The target was a GP-PDE domain-containing protein from Actinomycetota.

Target sequence: MQQRLPSLFEEPILFAHRGASAHARENTLNAFSLAQKLGATGVESDIWITADRQIVLDHDGLVRVGLRKKPISTLNRNQLPSHIPTLDELLTHIGSETPISVDVKDVGAFEQLNKYQLNKAIVWLCHPSMETLVRQRPLLPDYRLVNSVRLAKIKEGPERRAASLSQYGIDALNMHITDWNGGLVALVHRFGLAAFGWDLQHPPVIVDGLRMGLDAIFSDWVDRMVDARQTL

Starting minibinder sequence: MSRIERLWRRFERELRRAEREAEAPLAEFEAEYRSSPGGDPEDRRAFSEAFLAFMIDHFRRQIRIAAINFAWDIKDLRRRRRRR

This is the structural model for those sequences.
């Protein structure tokens, strides 16, 4: 009979992708609150930095001003649509003990994150560039760092990538669910890295991801993640 | 474009991506196999068989997930119609 491969964590983290985004507007405080009510064990968002140095949550980093879209980086916080929260508002809303995963879309946000007073050990900072993460490691010693990349973009192969990430103190490899299999998760675990998978939206895929030993998963469908976890 | 046609196009894109992701590793395998340095032929054979098995498994899994996603997206579309 099938065996569930163990996660490195006592429990895998069920990250609500942009909040409970299958049920509410993505990247809003309501979506994050709903995610917690539905049983998510972590929340995920995307961060950008404003002209006045506020970290805000949005996927594209562009806001409509009239008929034109403008970069968030060129606008002050008070010029943004009211539905776009700050990172501070998120932290207040979800509490200090909820794991957070953020895609760092604007490298300038790394400097501002260093100034935050929070439980950094449960805050996962994701970036596609290993080089960028390696540079940030000594500047952000208490945060978790995650390389978010597609397997096909890892030119040196996943084994050498895992070895490099481990050598430089990066904490996790995050890839699309189609990039993983149980053997690759086990390989990544042997280097002491957590294995994160994203775009798990349907119950059979979510069950498969959890069964192969992923330490965290990302889904728009919080209820489906919770249901799948309970069957294992 | 209908919602069903949109789901079908997504399925087709996922299949094409799986195909593209298989092509480059297979080309690299062929190049490495032909230019492998001297050594034990049994070791080269074992490596080649393991690599091919890995690639076949990877490709099958990508196709499986694409099919699951399509089937469930259709189910989700049908649920929304019933609620209306």
């Amino acid at each position: 009979m099938q065996q569930r491969l163990p996660s490195l964590f006592e429990e895998p983290i069920l990250f609500a992708h942009r909040g409970a985004s299958a049920h509410a507007r993505e990247n809003t405080l309501n979506a994050f609150s709903l995610a917690q009510k539905l049983g998510a064990t972590g929340v995920e968002s995307d961060i950008w930095i404003t002209a006045d140095r506020q970290i805000v949550l949005d996927h594209d980093g562009l806001v409509r001003v009239g008929l034109r879209k403008k970069p968030i980086s060129t606008l002050n916080r008070n010029q943004l649509p009211s539905h776009i929260p700050t990172l501070d508002e998120l932290l207040t809303h979800i509490g200090s003990e909820t794991p957070i995963s953020v895609d760092v879309k604007d490298v300038g946000a790394f400097e501002q994150l260093n100034k935050y007073q929070l439980n950094k050990a449960i805050v996962w900072l994701c970036h596609p560039s290993m080089e960028t993460l390696v540079r940030q490691r000594p500047l952000l010693p208490d945060y978790r760092l995650v390389n978010s990349v597609r397997l096909a973009k890892i030119k040196e192969g996943p084994e050498r990538r895992a070895a490099s990430l481990s050598q430089y103190g990066i904490d996790a490899l995050n890839m699309h669910i189609t990039d993983w299999n149980g053997g690759l998760v086990a390989l990544v675990h042997r280097f002491g890295l957590a294995a994160f998978g994203w775009d798990l939206q349907h119950p059979p895929v979510i069950v498969d991801g959890l069964r192969m030993g992923l330490d965290a998963i990302f889904s728009d469908w919080v209820d489906r993640m919770v249901d799948a976890r309970q069957t294992l | 474009m209908s919602r069903i046609e949109r789901l079908w196009r997504r399925f087709e894109r996922e299949l094409r991506r799986a195909e593209r992701e298989a092509e480059a590793p297979l080309a690299e395998f062929e190049a490495e196999y032909r230019s492998s340095p001297g050594g034990d032929p049994e070791d080269r054979r074992a490596f080649s068989e393991a690599f091919l098995a890995f690639m076949i498994d990877h490709f099958r899994r990508q196709i499986r997930i694409a099919a699951i996603n399509f089937a469930w997206d259709i189910k989700d579309l049908r649920r929304r119609r019933r609620r209306r």

All structures and effects on binding described here came from computation, not from experiment.

## Candidate 1: N69→S

The change N69→S, in the binder's second helix, was predicted to weaken binding relative to the starting design, which remained the template. N69 had rested against target H202. Serine may have been too short to keep that contact, but the candidate could not be placed reliably on the target.

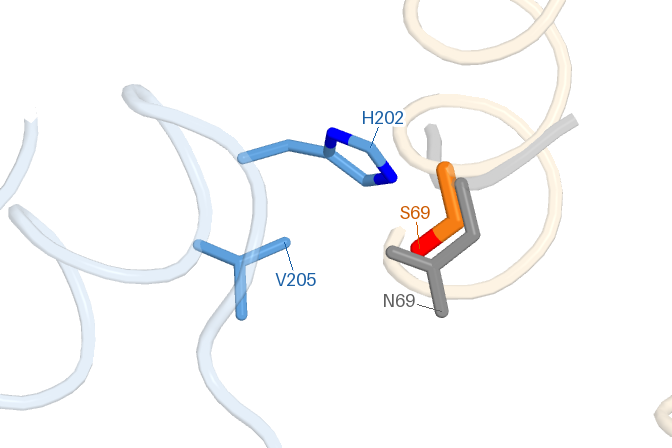
N69→S beside target H202 and V205, with the old side chain in gray, the new one in orange and target residues in blue. These views use one predicted model apiece and draw its polar contacts as dashes; the text goes by what most predictions agree on, which may be fewer bonds.

## Candidate 2: F54→R and I68→M

With F54→R and I68→M in helix 2, the candidate came out behind in the prediction. Binder F54 had only grazed target N181, while I68 had sat against target P204 and V205. Losing isoleucine's fit to that nonpolar patch was one possible cost, though the new pose was uncertain and neither change was tried alone.

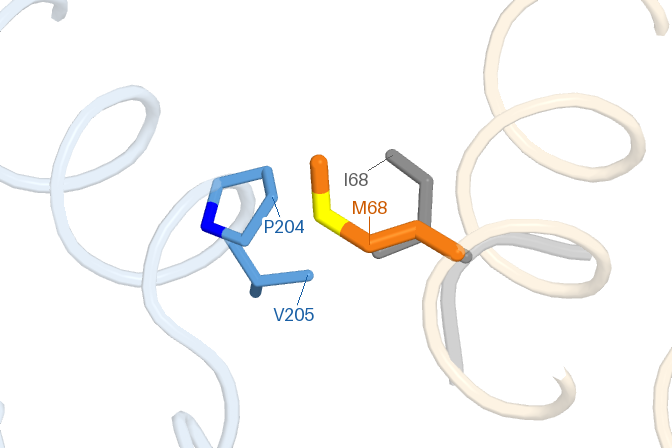
I68→M near target P204 and V205, with the candidate laid onto the template's pose.

## Candidate 3: D73→E

Lengthening a helix 2 acid with D73→E weakened predicted binding. D73 had formed a hydrogen bond with target H202. No dependable pose emerged, but since glutamate kept the charge, the result suggested that the reach of the carboxylate mattered.

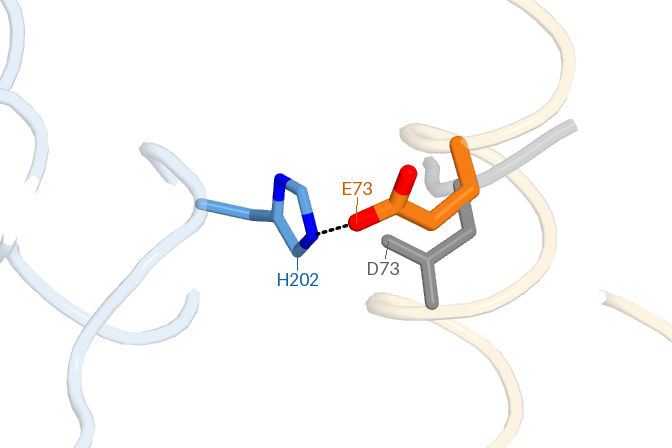
D73→E next to target H202.

## Candidate 4: N69→Q

N69→Q came out behind the template in the prediction. Glutamine kept the amide of the asparagine that had lain against target H202 but added a methylene, and its own contacts were uncertain. With both a shorter and a longer residue faring worse, asparagine's size appeared to suit the spot.

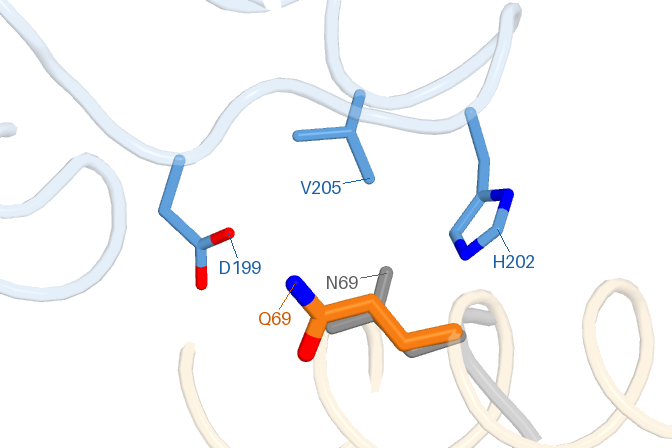
N69→Q among target D199, H202 and V205.

## Candidate 5: I68→W and D76→Q

Together, I68→W and D76→Q in helix 2 were predicted to weaken binding. Tryptophan may have been too bulky for isoleucine's place on target P204 and V205, and neutral glutamine could not keep the salt bridge from binder D76 to target R224. Either could have contributed, and there was no trustworthy pose to inspect.

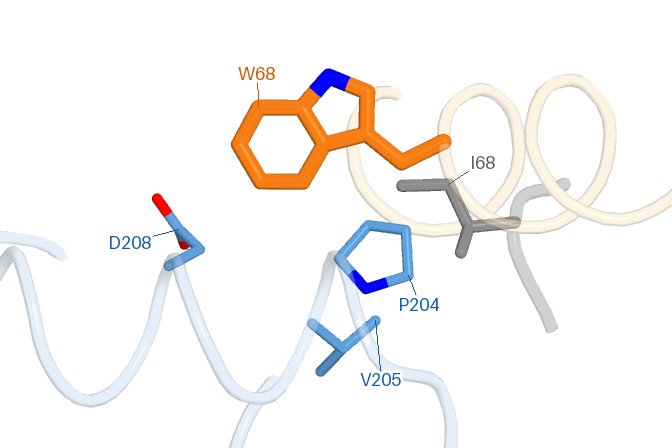
I68→W beside target P204, V205 and D208.

## Candidate 6: A24→E and W72→Y

The pairing of A24→E in helix 1 with W72→Y in helix 2 came out ahead in the prediction and became the template. Tyrosine covered target H202, P203 and P204 just as tryptophan had, a natural setting for an aromatic ring given the flat histidine and the proline rings. Binder position 24 made no lasting target contact before or after. The contacts therefore did not explain the gain or show which change produced it.

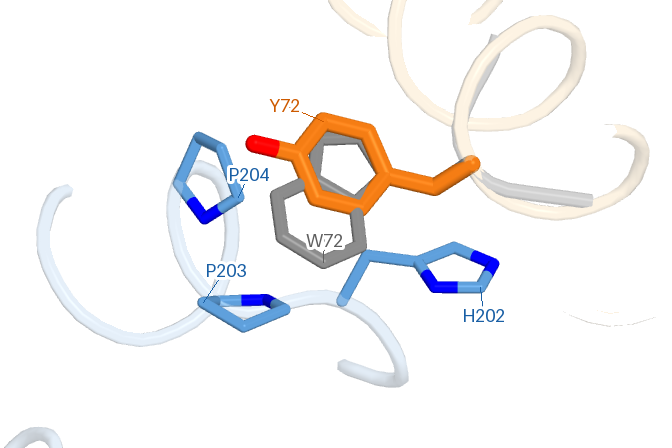
W72→Y against target H202, P203 and P204.

## Candidate 7: R61→W and Y72→L

Predicted binding weakened sharply with R61→W and Y72→L, both in helix 2. In the template, R61 had hydrogen bonded to the backbone of target I177 and W180, leaned on target W180 and N181, and formed a salt bridge with target D208. Tryptophan lacked arginine's charge and multiple donors, while leucine removed the ring lying over target H202, P203 and P204. Both losses were plausible causes, although the candidate's placement was unresolved.

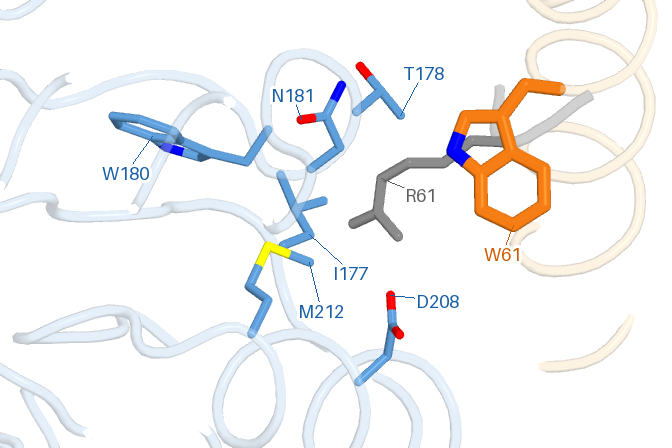
R61→W near target I177, W180, N181 and D208, with the candidate superimposed on the template's pose.

## Candidate 8: F54→Y and D76→S

The helix 2 changes F54→Y and D76→S left this candidate far behind in the prediction. The first added a hydroxyl to a ring that had only brushed target N181, and the second removed the charge paired with target R224. As in candidate 5, losing that salt bridge may have hurt, but again position 76 did not change alone and the pose was unreliable.

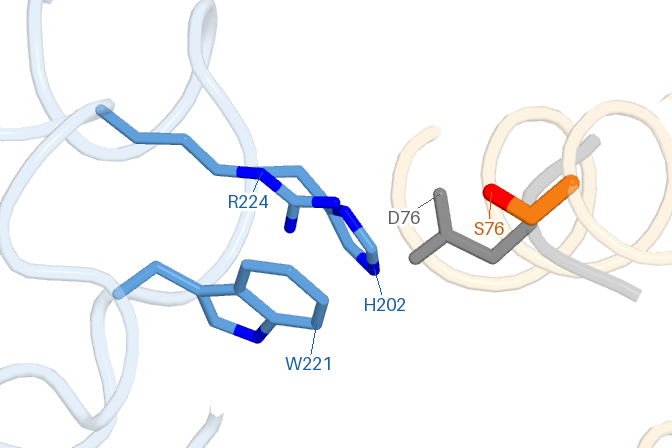
D76→S near target H202, W221 and R224.

## Candidate 9: R64→L and I65→T

R64→L and I65→T, neighbors in helix 2, were predicted to weaken binding greatly. Binder R64 had made only marginal contact with target D208 in this template, whereas I65 had nestled against target I177 and T178. Threonine offered less nonpolar surface, and leucine removed a positive charge near an acid. Without a credible pose, either explanation remained an inference.

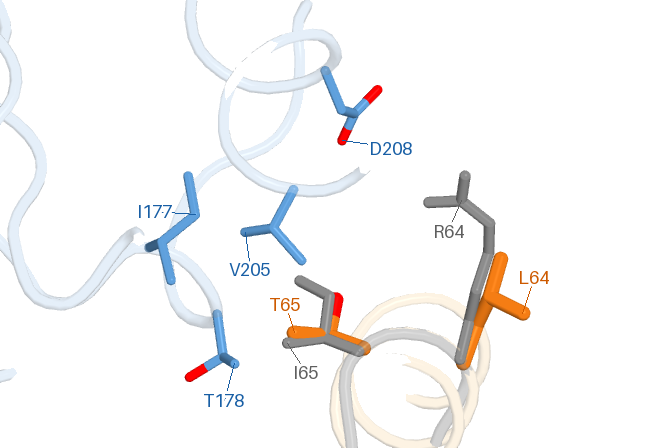
R64→L and I65→T with target I177, T178, V205 and D208.

## Candidate 10: P25→F and E28→Q

With P25→F and E28→Q in helix 1, the candidate came out far ahead in the prediction and became the template. Neither old residue had engaged the target consistently. Now F25 lay against target L151 and A152, and Q28 hydrogen bonded to the backbone of target A152 and touched target K155. Binder E24, inherited from candidate 6, also began to contact target A152 and K153, forming a salt bridge with the lysine.

Phenylalanine supplied a nonpolar face for a nonpolar patch, and glutamine supplied a hydrogen bond donor that glutamate lacked. Removing proline may also have made the helix more regular. The credit could not be divided between the two changes.

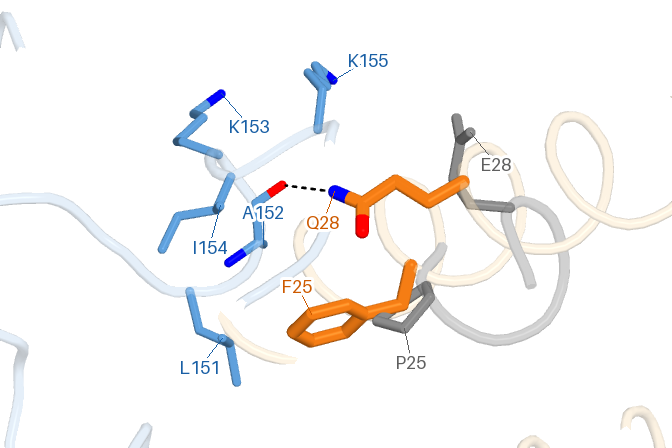
P25→F and E28→Q along the target stretch from L151 to K155.

## Candidate 11: R61→E

The charge reversal R61→E in helix 2 was predicted to weaken binding relative to the new template. Arginine had rested on target W180 and hydrogen bonded to its backbone, while glutamate merely skimmed target T178. The loss of the W180 interactions was the likely cause, consistent with candidate 7, which had also given up this arginine.

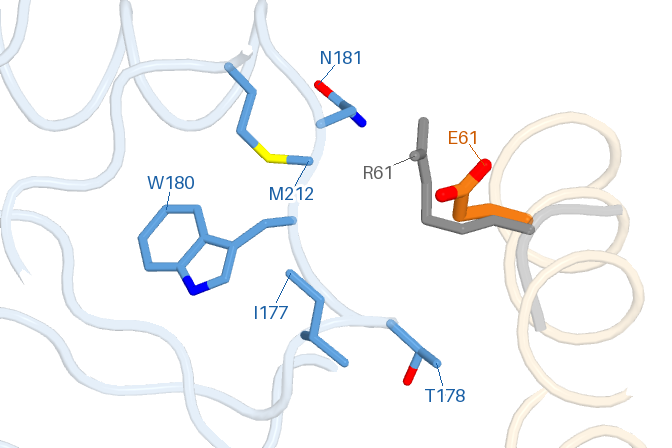
R61→E near target I177, T178, W180 and N181.

## Candidate 12: F54→I and I68→L

The prediction put the candidate carrying F54→I and I68→L, both in helix 2, far behind. By now binder F54 lay against target L151, a contact that isoleucine did not hold. L68 still met target P204 and V205, but binder E24 lost its contacts with target A152 and K153, including the salt bridge. This hinted that F54 helped seat helix 1 on the target, although a poorer fit from leucine could not be excluded.

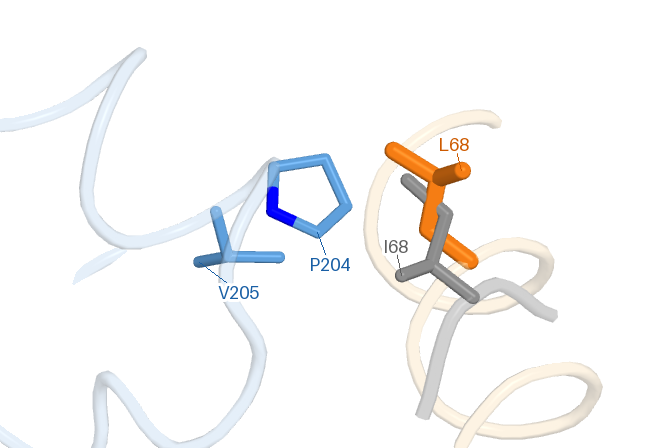
I68→L against target P204 and V205.

## Candidate 13: E21→D

Shortening a helix 1 acid with E21→D was predicted to strengthen binding, and the change entered the template. Both residues formed a salt bridge with target R150, touched target A152 and sat near the like charge of target D179. Aspartate may have balanced attraction and repulsion better, but the unchanged contacts did not account for the gain.

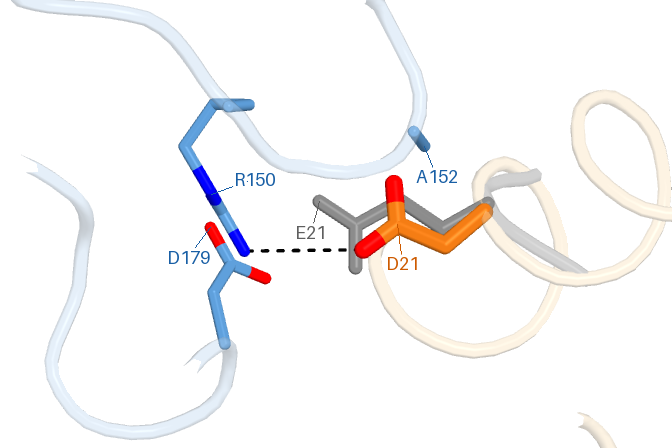
E21→D among target R150, A152 and D179.

## Candidate 14: E14→R and R17→Q

E14→R and R17→Q in helix 1 left predicted binding about the same, so the template stood. Where E14 had made no stable contact, R14 formed a salt bridge with target D199. Q17 only grazed target R150, removing the like-charge pairing of R17. Binder E24 also gained a salt bridge with target K155, and binder R79 no longer sat close to target R224. These seemingly favorable shifts did not explain the level result.

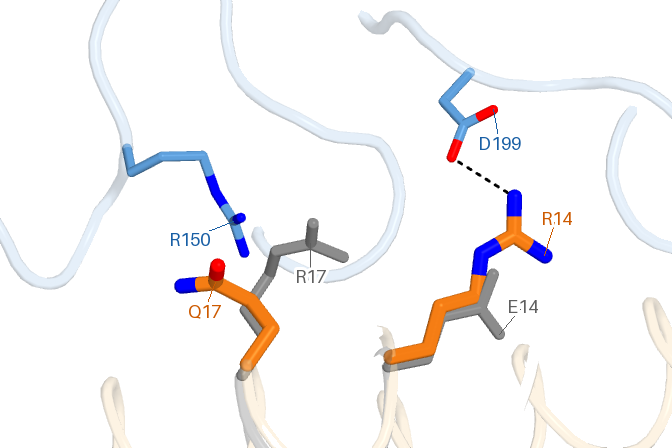
E14→R and R17→Q with target R150 and D199.

## Candidate 15: E14→R and D76→E

Combining E14→R in helix 1 with D76→E in helix 2 came out roughly even in the prediction, and neither change was kept. R14 again paired with target D199, E76 preserved the salt bridge to target R224, and binder R79 was again no longer near that arginine. Position 76 thus seemed to tolerate either acid, though opposing effects of the two changes could have cancelled.

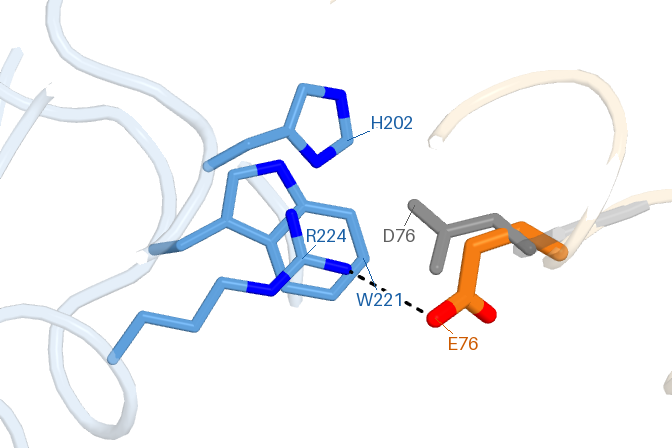
D76→E near target H202, W221 and R224.

## The final design and what the predictions favored

Candidate 13 was the best overall, far ahead of the starting design in the prediction and with a confidently modelled interface. It carried E21→D, A24→E, P25→F, E28→Q and W72→Y.

Final sequence: MSRIERLWRRFERELRRAERDAEEFLAQFEAEYRSSPGGDPEDRRAFSEAFLAFMIDHFRRQIRIAAINFAYDIKDLRRRRRRR

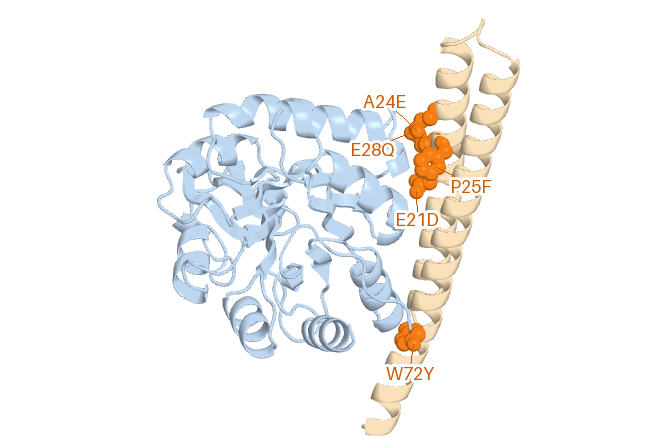
The whole final complex, with the target in pale blue, the binder in pale orange and side chains that differ from the start as orange spheres.

On binder helix 1, the predictions favored engaging the target stretch from R150 to K155. The largest gain came with an aromatic residue at 25, against target L151 and A152, together with an amide at 28 for the target backbone. A short acid at 21 paired with target R150, and glutamate at 24 with target K153. From helix 2, F54 also met target L151.

Elsewhere on helix 2, the predictions favored arginine at 61 for the backbone of target W180, and asparagine at 69 and aspartate at 73 for target H202, each supported by single changes. Paired changes gave less direct support for arginine at 64 near target D208, isoleucines at 65 and 68 against target I177 and P204 respectively, an aromatic ring at 72 over target H202 to P204, and an acid at 76 for target R224.

The predictions argued against reversing the charge at binder position 61 or resizing 69 and 73. Every candidate that replaced binder F54 or I68, or neutralized position 76, also fell behind, always alongside another change. Adding a salt bridge from position 14 brought no net predicted benefit in either pairing.